Design review of a minibinder against a bacterial PUA-like domain protein

The target is a bacterial rRNA small subunit methyltransferase F RNA-binding PUA-like domain-containing protein, or possibly one domain of it.

Target sequence: MLVSVSLPEQQAVLEYWSTRFGVPSTALAGLRFLVRGKNFWAITELTGLEEPLAVLKVEAAGLPFLRKRRGVWKPTTAALLLLGDTVTKNVIDLSEETVDPFLRGKTLPGPFPVEGGYVAVRYEEKMLGCALLGKAGLKSQLPRAWVETLLSGRPGMDEDV

Starting binder sequence: LAYLKVRLDEDLKDENGKPFDDVPARTIPDPDDPDQFIVVVKDDDGETRYYFDAQAKRLRKIR

Predicted starting complex, target first:
């Protein structure tokens, strides 16, 4: 069941977002973090949450935010979308030439002026979500449903083409 | 961002004292009282809403 993070866990989450993505702690101040195993969720901090959390068996809550992986942490695309312009470090701006190949899952060759591993990607100053920068290049980590939504909204694109 | 997905089990009872049996539900904030939560259970026939009494571990049916 999901439980509230401990104070050390909360501090580690805040430090991760600041160090990896330049997100100030003030951007996270209205959130409560919940954890089960290696998965973190965020909900809006509300009066009255203590009673449901103490009494009910909580399986999921709000927005998936982080995953602990072996050796590294992975941000969710949902968290990056919520945090938006507060993400200022390890951000790659895609071009008109690269956004469609990226959305279709092609590996974009480098170099990119960011640290390797999980990074954020934007297009036209709007956050798209999470990507992985490895030796072969940059590859999308966007959820399939989000990719479908993004492709449907592009000029000249139809469903199923 | 304020939804909890929960399971209602034998530790919780309705207003008649009948325990729940592993029922999936979710919470939402009460629109008339921001310090309270409503429990919502959906089934094939619709949804049932409950006021939540945490101290008594009771759910009281709405409508």
């Amino acid at each position: 069941m999901l439980v509230s993070v401990s104070l050390p866990e909360q501090q580690a989450v805040l430090e991760y977002w600041s160090t990896r993505f330049g997100v100030p702690s003030t951007a996270l101040a209205g959130l409560r973090f919940l954890v089960r195993g290696k998965n973190f969720w965020a909900i809006t901090e509300l009066t009255g949450l203590e009673e449901p959390l103490a009494v009910l068996k909580v399986e999921a809550a709000g927005l998936p935010f982080l995953r602990k992986r072996r050796g590294v942490w992975k941000p969710t695309t949902a968290a990056l979308l919520l945090l938006g312009d507060t993400v200022t470090k390890n951000v790659i701006d895609l071009s008109e030439e690269t956004v469609d190949p990226f959305l279709r899952g092609k590996t974009l060759p480098g170099p990119f002026p960011v640290e390797g591993g999980y990074v954020a990607v934007r297009y036209e100053e709007k956050m798209l979500g999470c990507a992985l920068l490895g030796k072969a290049g940059l590859k999308s980590q966007l959820p399939r449903a989000w990719v479908e939504t993004l492709l449907s909204g592009r000029p000249g694109m139809d469903e199923d083409v | 961002l304020a939804y909890l997905k929960v399971r209602l089990d034998e530790d919780l009872k309705d207003e008649n004292g009948k325990p729940f049996d592993d029922v999936p539900a979710r919470t939402i904030p009460d629109p008339d009282d921001p310090d309270q939560f409503i429990v919502v259970v959906k089934d094939d026939d619709g949804e049932t809403r409950y006021y939540f009494d945490a101290q008594a571990k009771r759910l009281r049916k709405i409508r």

All structures and binding effects described here were computed, and none was measured.

The first mutant carried K5->M in the binder's first strand, where K5 formed backbone hydrogen bonds with target E59 and A60 and rested against A60. Predicted binding was essentially unchanged, and the starting design was retained. Methionine made the same contacts, which suggests that this position worked mainly through its backbone and did not need a charge.

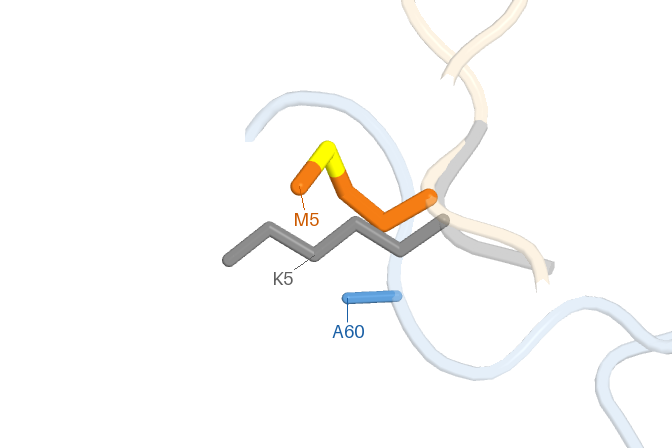
K5->M beside target A60, with the old side chain in gray, the new one in orange and target residues in blue. The close-ups each come from a single predicted structure, whose polar contacts are dashed; some don't hold up in repeat predictions, and the text doesn't count them.

F52->H and K57->L were tried together. Binder F52, in the fourth strand, lay against target V55 and L56, while binder K57 only grazed V55. The pair came out behind in the prediction and was dropped. H52 kept V55 but lost L56, the new leucine had no steady contact, and binder L1 lost its backbone hydrogen bond to target T44. A smaller, more polar ring may have suited this hydrophobic patch poorly, but the two mutations could not be judged separately.

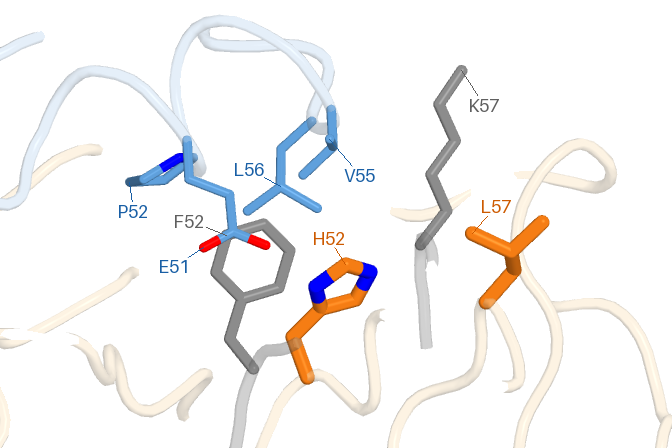
F52->H and K57->L with target E51, P52, V55 and L56.

Another mutant combined A2->F and L4->M. Binder A2, in the N-terminal loop, touched target L46, and L4, in the first strand, touched L53 and V58. The result was a predicted gain, and this became the best design so far. F2 spread across target I43, T44, L46 and L49, while M4 kept the leucine's partners and added I43 and A61. Fuller coverage of this largely nonpolar surface probably outweighed the loss of the L1 hydrogen bond to target T44 and of a salt bridge from binder D9 to target K57. This comparison alone could not divide the credit.

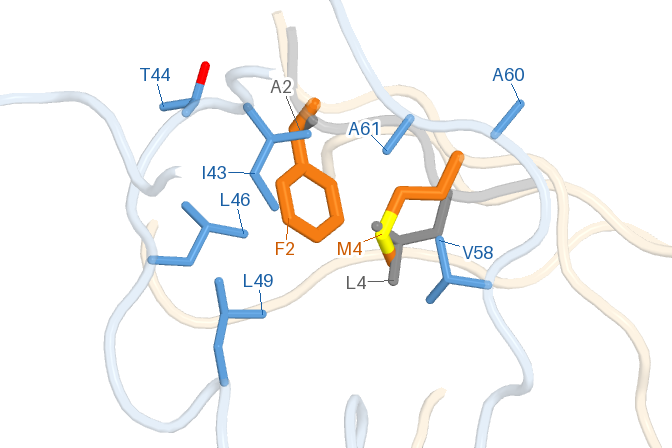
A2->F and L4->M among target I43, T44, L46, L49, V58, A60 and A61.

L12->I altered a binder loop residue that only brushed target V55 and L56. It was predicted to improve binding and was carried forward. I12 itself did no more than skim V55. Elsewhere, binder D9 regained its salt bridge to target K57 as D11 lost one, and binder F37 and F52 reached target L49 and L56, respectively. The benefit may have been indirect, with the branched side chain changing how the loop settled.

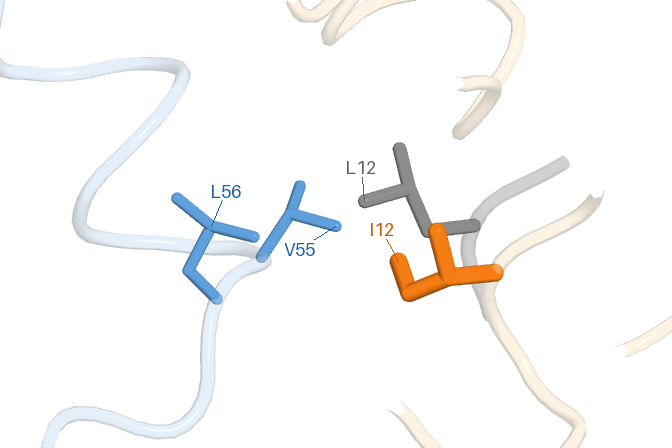
L12->I near target V55 and L56.

Next came Y3->R, at a binder loop position whose backbone hydrogen-bonded to target G62. The model put the mutant about level with the best design so far, and it was not adopted. Arginine preserved the hydrogen bond, although binder V6 lost contact with target L56. As at position 5, the backbone seemed to matter more than the side chain.

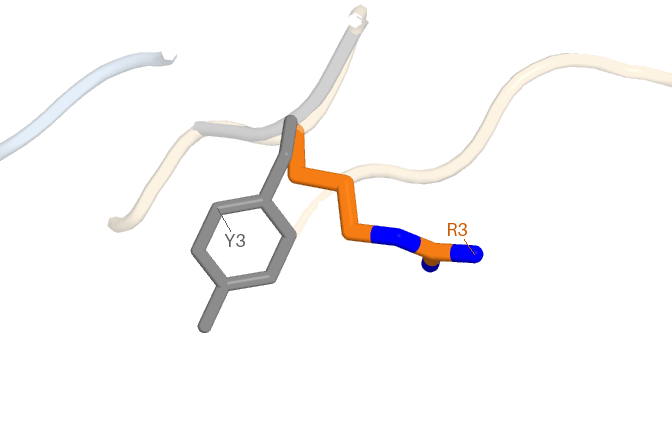
Y3->R, with no target residue close enough to be drawn.

F52->L replaced the binder ring that by now covered target P52, V55 and L56. This mutant was less likely to bind, by the model, so F52 stayed. Leucine reached the same residues, but binder F37 lost target L46 and L56, and binder M4 traded L53 for P52. The broad phenylalanine ring may have supported neighboring side chains in a way that leucine could not.

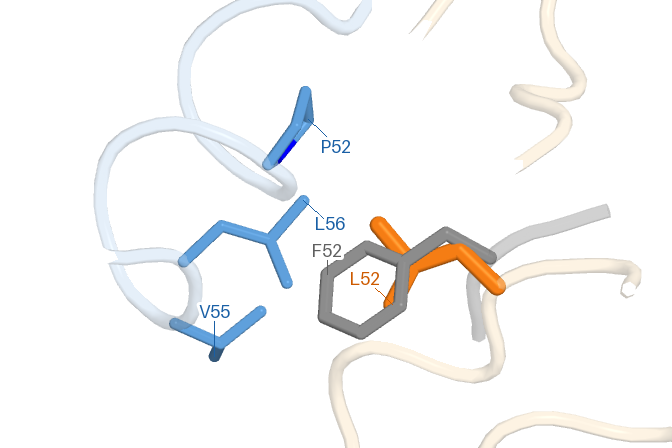
F52->L against target P52, V55 and L56.

D9->Y was paired with F37->I. Binder D9, in a loop, made a salt bridge with target K57, and F37, in the third strand, contacted target L46, L49, P52 and L56. The prediction showed a large loss, and neither mutation was kept. Y9 still touched the lysine but had no charge to pair with it, while I37 retained only P52. Losing either the salt bridge or the ring's hydrophobic reach could have been costly, and their shares remained unknown.

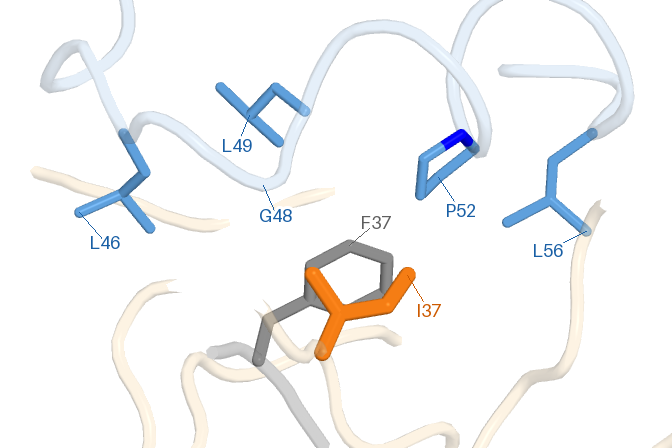
F37->I with target L46, G48, L49, P52 and L56.

A further mutant joined D9->E to F52->L, changing the binder's salt-bridge partner for target K57 and its ring over target P52, V55 and L56. The combination was expected to reduce affinity and was set aside. E9 maintained the salt bridge and L52 kept the ring's partners, but binder F37 again lost target L56. Since F52->L alone had produced a predicted loss, it could account for this one, leaving glutamate's own effect unsettled.

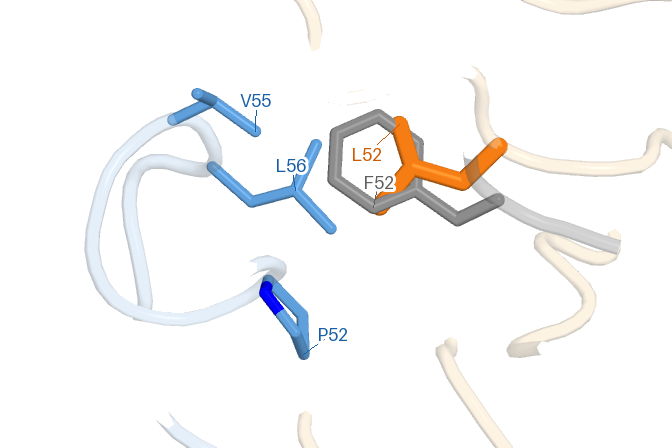
F52->L beside target P52, V55 and L56.

L1->F enlarged the binder's N-terminal residue, which sat against target I43 and L63. There was no appreciable predicted change, and L1 was retained. Phenylalanine added contacts with target L31, A42 and L82, along with a hydrogen bond from its backbone to T44. The site evidently had room for a ring, but the contacts did not explain why filling it brought no advantage.

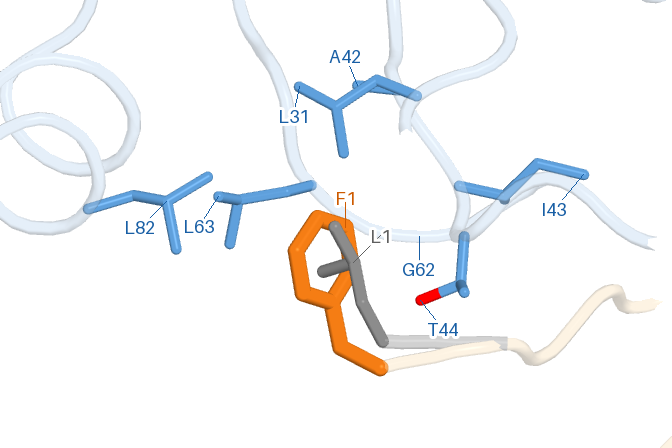
L1->F among target L31, A42, I43, T44, L63 and L82.

F52->Y added a hydroxyl to the binder ring lying over target P52, V55 and L56. It was predicted to impair binding and was not kept. Tyrosine hydrogen-bonded to target E51 and still touched P52, but left V55 and L56, while binder A54 lost target E51 and P52. An exposed hydrogen bond was probably poor compensation for that nonpolar contact. Together with the histidine and leucine mutants, this pointed to a preference for a ring that is both large and nonpolar.

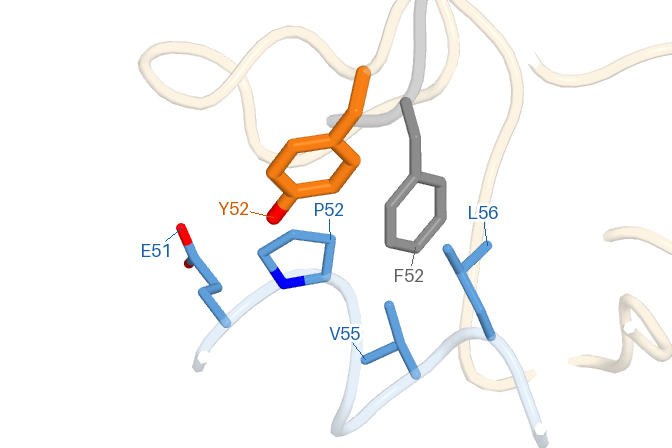
F52->Y with target E51, P52, V55 and L56.

R7->Q changed a first-strand binder residue that formed a salt bridge with target E59 and a backbone hydrogen bond with target K57. A predicted loss followed, and arginine stayed. Glutamine preserved the backbone bond and still lay against E59, but the salt bridge was gone. With no other contact changing, the missing positive charge was the likely cause.

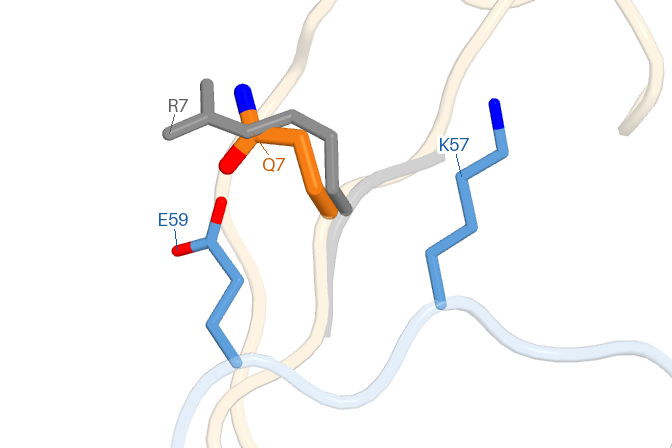
R7->Q near target K57 and E59.

M4->I was tested where the binder's methionine contacted target L53, V58 and A61. The mutant came out far behind in the prediction and was discarded. Isoleucine gained I43 and lost L53, while binder F2 lost target I43 and T44 and binder F37 lost L46. A side chain that branches next to the backbone may have fitted less easily than flexible methionine and disturbed the neighboring rings.

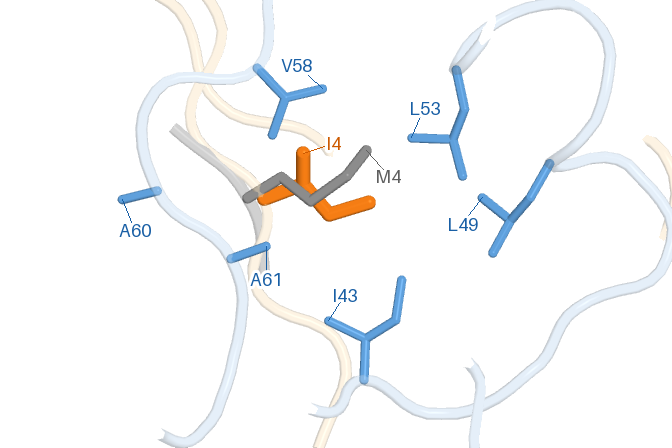
M4->I among target I43, L49, L53, V58, A60 and A61.

L1->A and V6->Y were introduced together. Binder L1 touched target I43 and L63, and V6, in the first strand, touched L56 and V58. The pair was expected to reduce affinity sharply and was rejected. The model could not place this binder with any confidence, so there were no reliable new contacts to read. Alanine may have left a hydrophobic site unfilled, or tyrosine may have crowded the strand, but neither was tested alone.

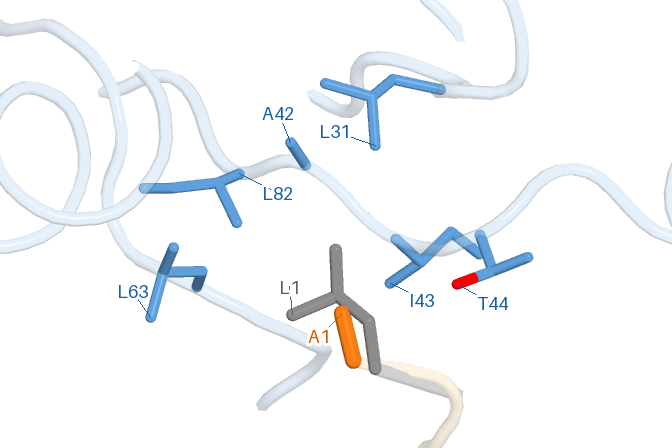
L1->A with target L31, A42, I43, T44, L63 and L82.

D35->T changed a binder loop residue that rested against target T47. By the model, this mutant was more likely to bind, and it became the best design so far. Threonine made only marginal contact with T47, and nothing else shifted, so the contacts did not explain the gain. Removing a negative charge from the edge of a hydrophobic interface was one possible reason.

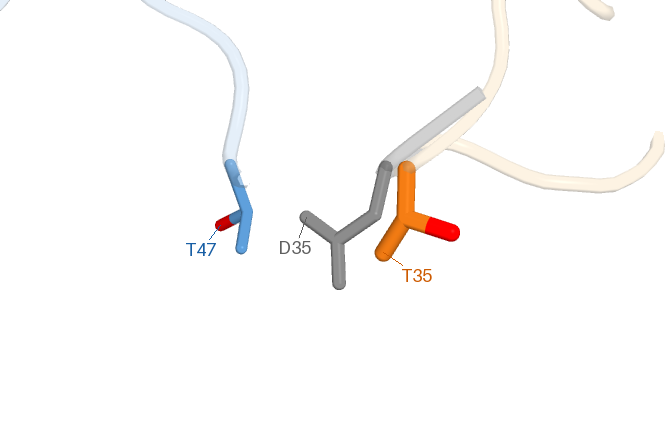
D35->T beside target T47.

M4->L was combined with A54->L. At this stage binder M4 contacted target L53 and V58, and A54, in a loop, contacted E51 and P52. The outcome was a large predicted loss, and both mutations were dropped. L4 kept the methionine's partners, but L54 held only E51, binder F2 lost target L49, and binder F52 lost target P52. Extra bulk at position 54 might have interfered, though this mutant could not separate that from the change at position 4.

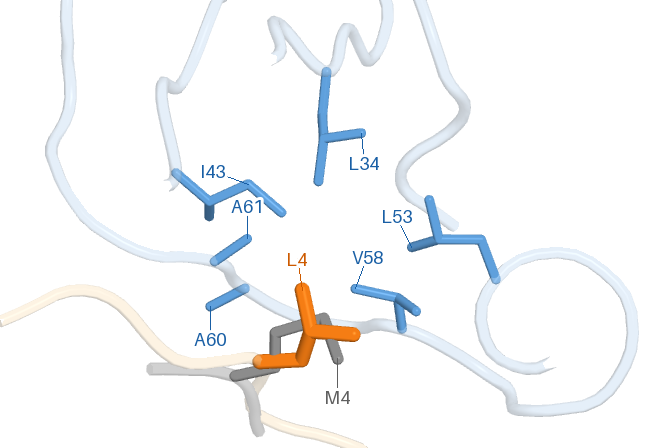
M4->L with target L34, I43, L53, V58, A60 and A61.

M4->L was also tried alone, restoring the starting residue where methionine met target L53 and V58. It was predicted to impair binding severely, and M4 remained. Leucine kept both partners and added I43, so the contacts offered no explanation; the shape of the unbranched methionine may simply have fitted better. This mutation could account for the preceding loss without any help from A54->L, and it suggested that L4->M had contributed to the earlier predicted gain.

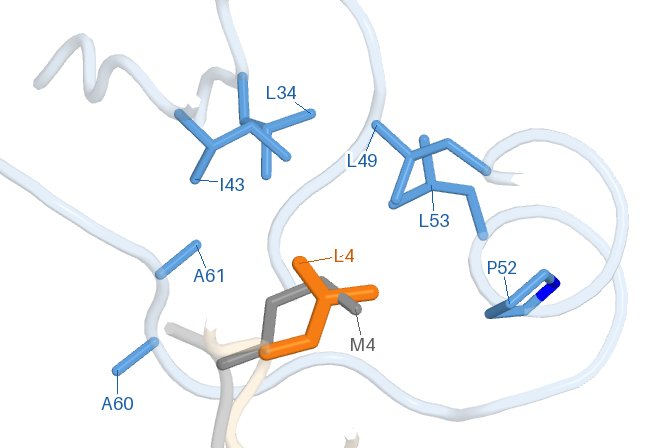
M4->L among target L34, I43, L49, P52, L53, A60 and A61.

M4->I was revisited with T35 in place, again replacing the binder methionine against target L53 and V58. The mutant fell far behind in the prediction and was not adopted. This time isoleucine kept L53 as well as V58 and added I43 and A61, while binder F37 once more lost target L46. Losing L53 therefore could not be the general explanation. A poor fit for branched side chains was more consistent with all the variants at this position.

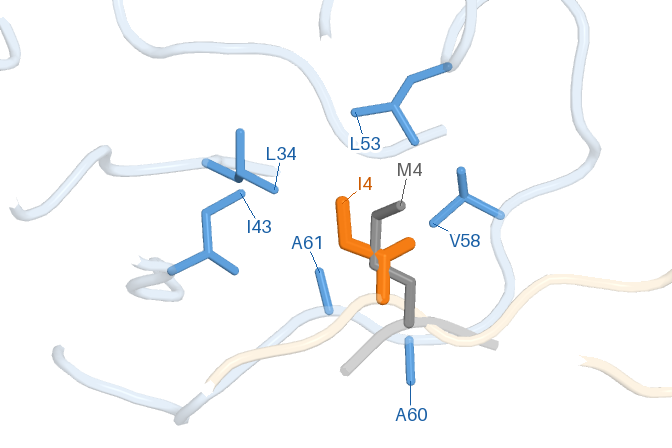
M4->I with target L34, I43, L53, V58, A60 and A61.

Q55->E placed a negative charge in a binder loop, where glutamine had only lightly touched target E51. Predicted binding stayed about the same, and Q55 was retained. The glutamate formed no lasting contact with the target, so it was probably too peripheral for repulsion from E51 to matter.

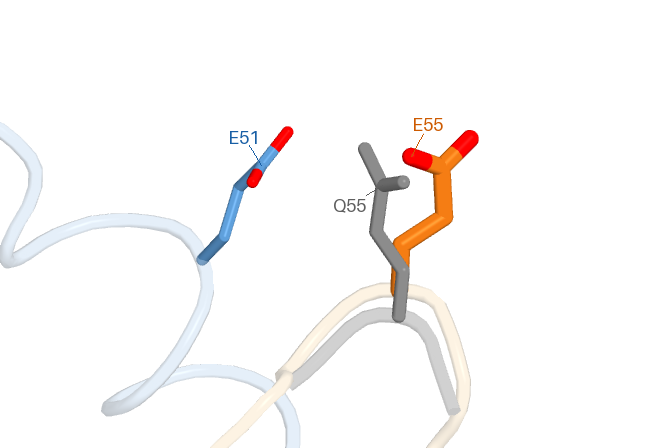
Q55->E near target E51.

The best design overall was the one obtained with D35->T, carrying A2->F, L4->M, L12->I and D35->T. It came out far ahead of the starting design in the prediction, and its interface was modelled with confidence.

Final binder sequence: LFYMKVRLDEDIKDENGKPFDDVPARTIPDPDDPTQFIVVVKDDDGETRYYFDAQAKRLRKIR

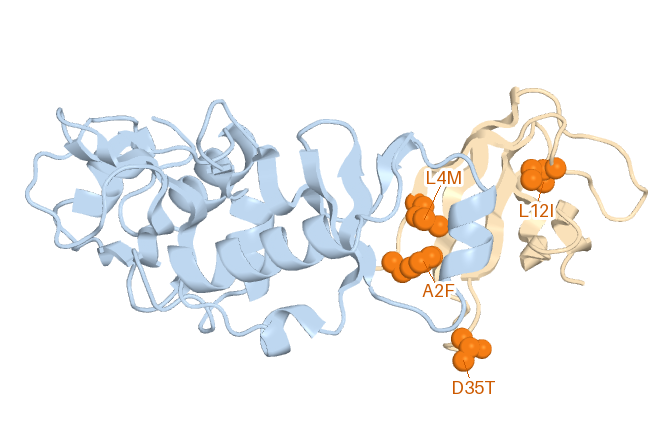
The final complex, with the target in pale blue, the binder in pale orange and the side chains that differ from the start as orange spheres.

For this target, the predictions favored a binder strand paired with the target backbone, with binder positions 3, 5 and 7 hydrogen-bonding to target G62, A60, E59 and K57. Positions 3 and 5 tolerated the substitutions tried. Position 7 did better with arginine to pair with target E59, and an acid at position 9 complemented target K57, although its value was never isolated.

Alongside that strand, the predictions favored hydrophobic side chains of particular shapes. Methionine at binder position 4, against target L53 and V58, was the clearest preference, followed by phenylalanine at 52 over target P52, V55 and L56. F2 and F37 covered the surface around target L46 and L49, and V6 met L56 and V58, though these were changed only in pairs. Position 1 accepted leucine or phenylalanine, and the loops did better with I12 and T35. The changes to avoid, by the model, were leucine or isoleucine at 4, smaller or more polar residues at 52, loss of the charge at 7, and the combinations D9->Y with F37->I and L1->A with V6->Y. Additional contacts alone did not reliably improve predicted binding.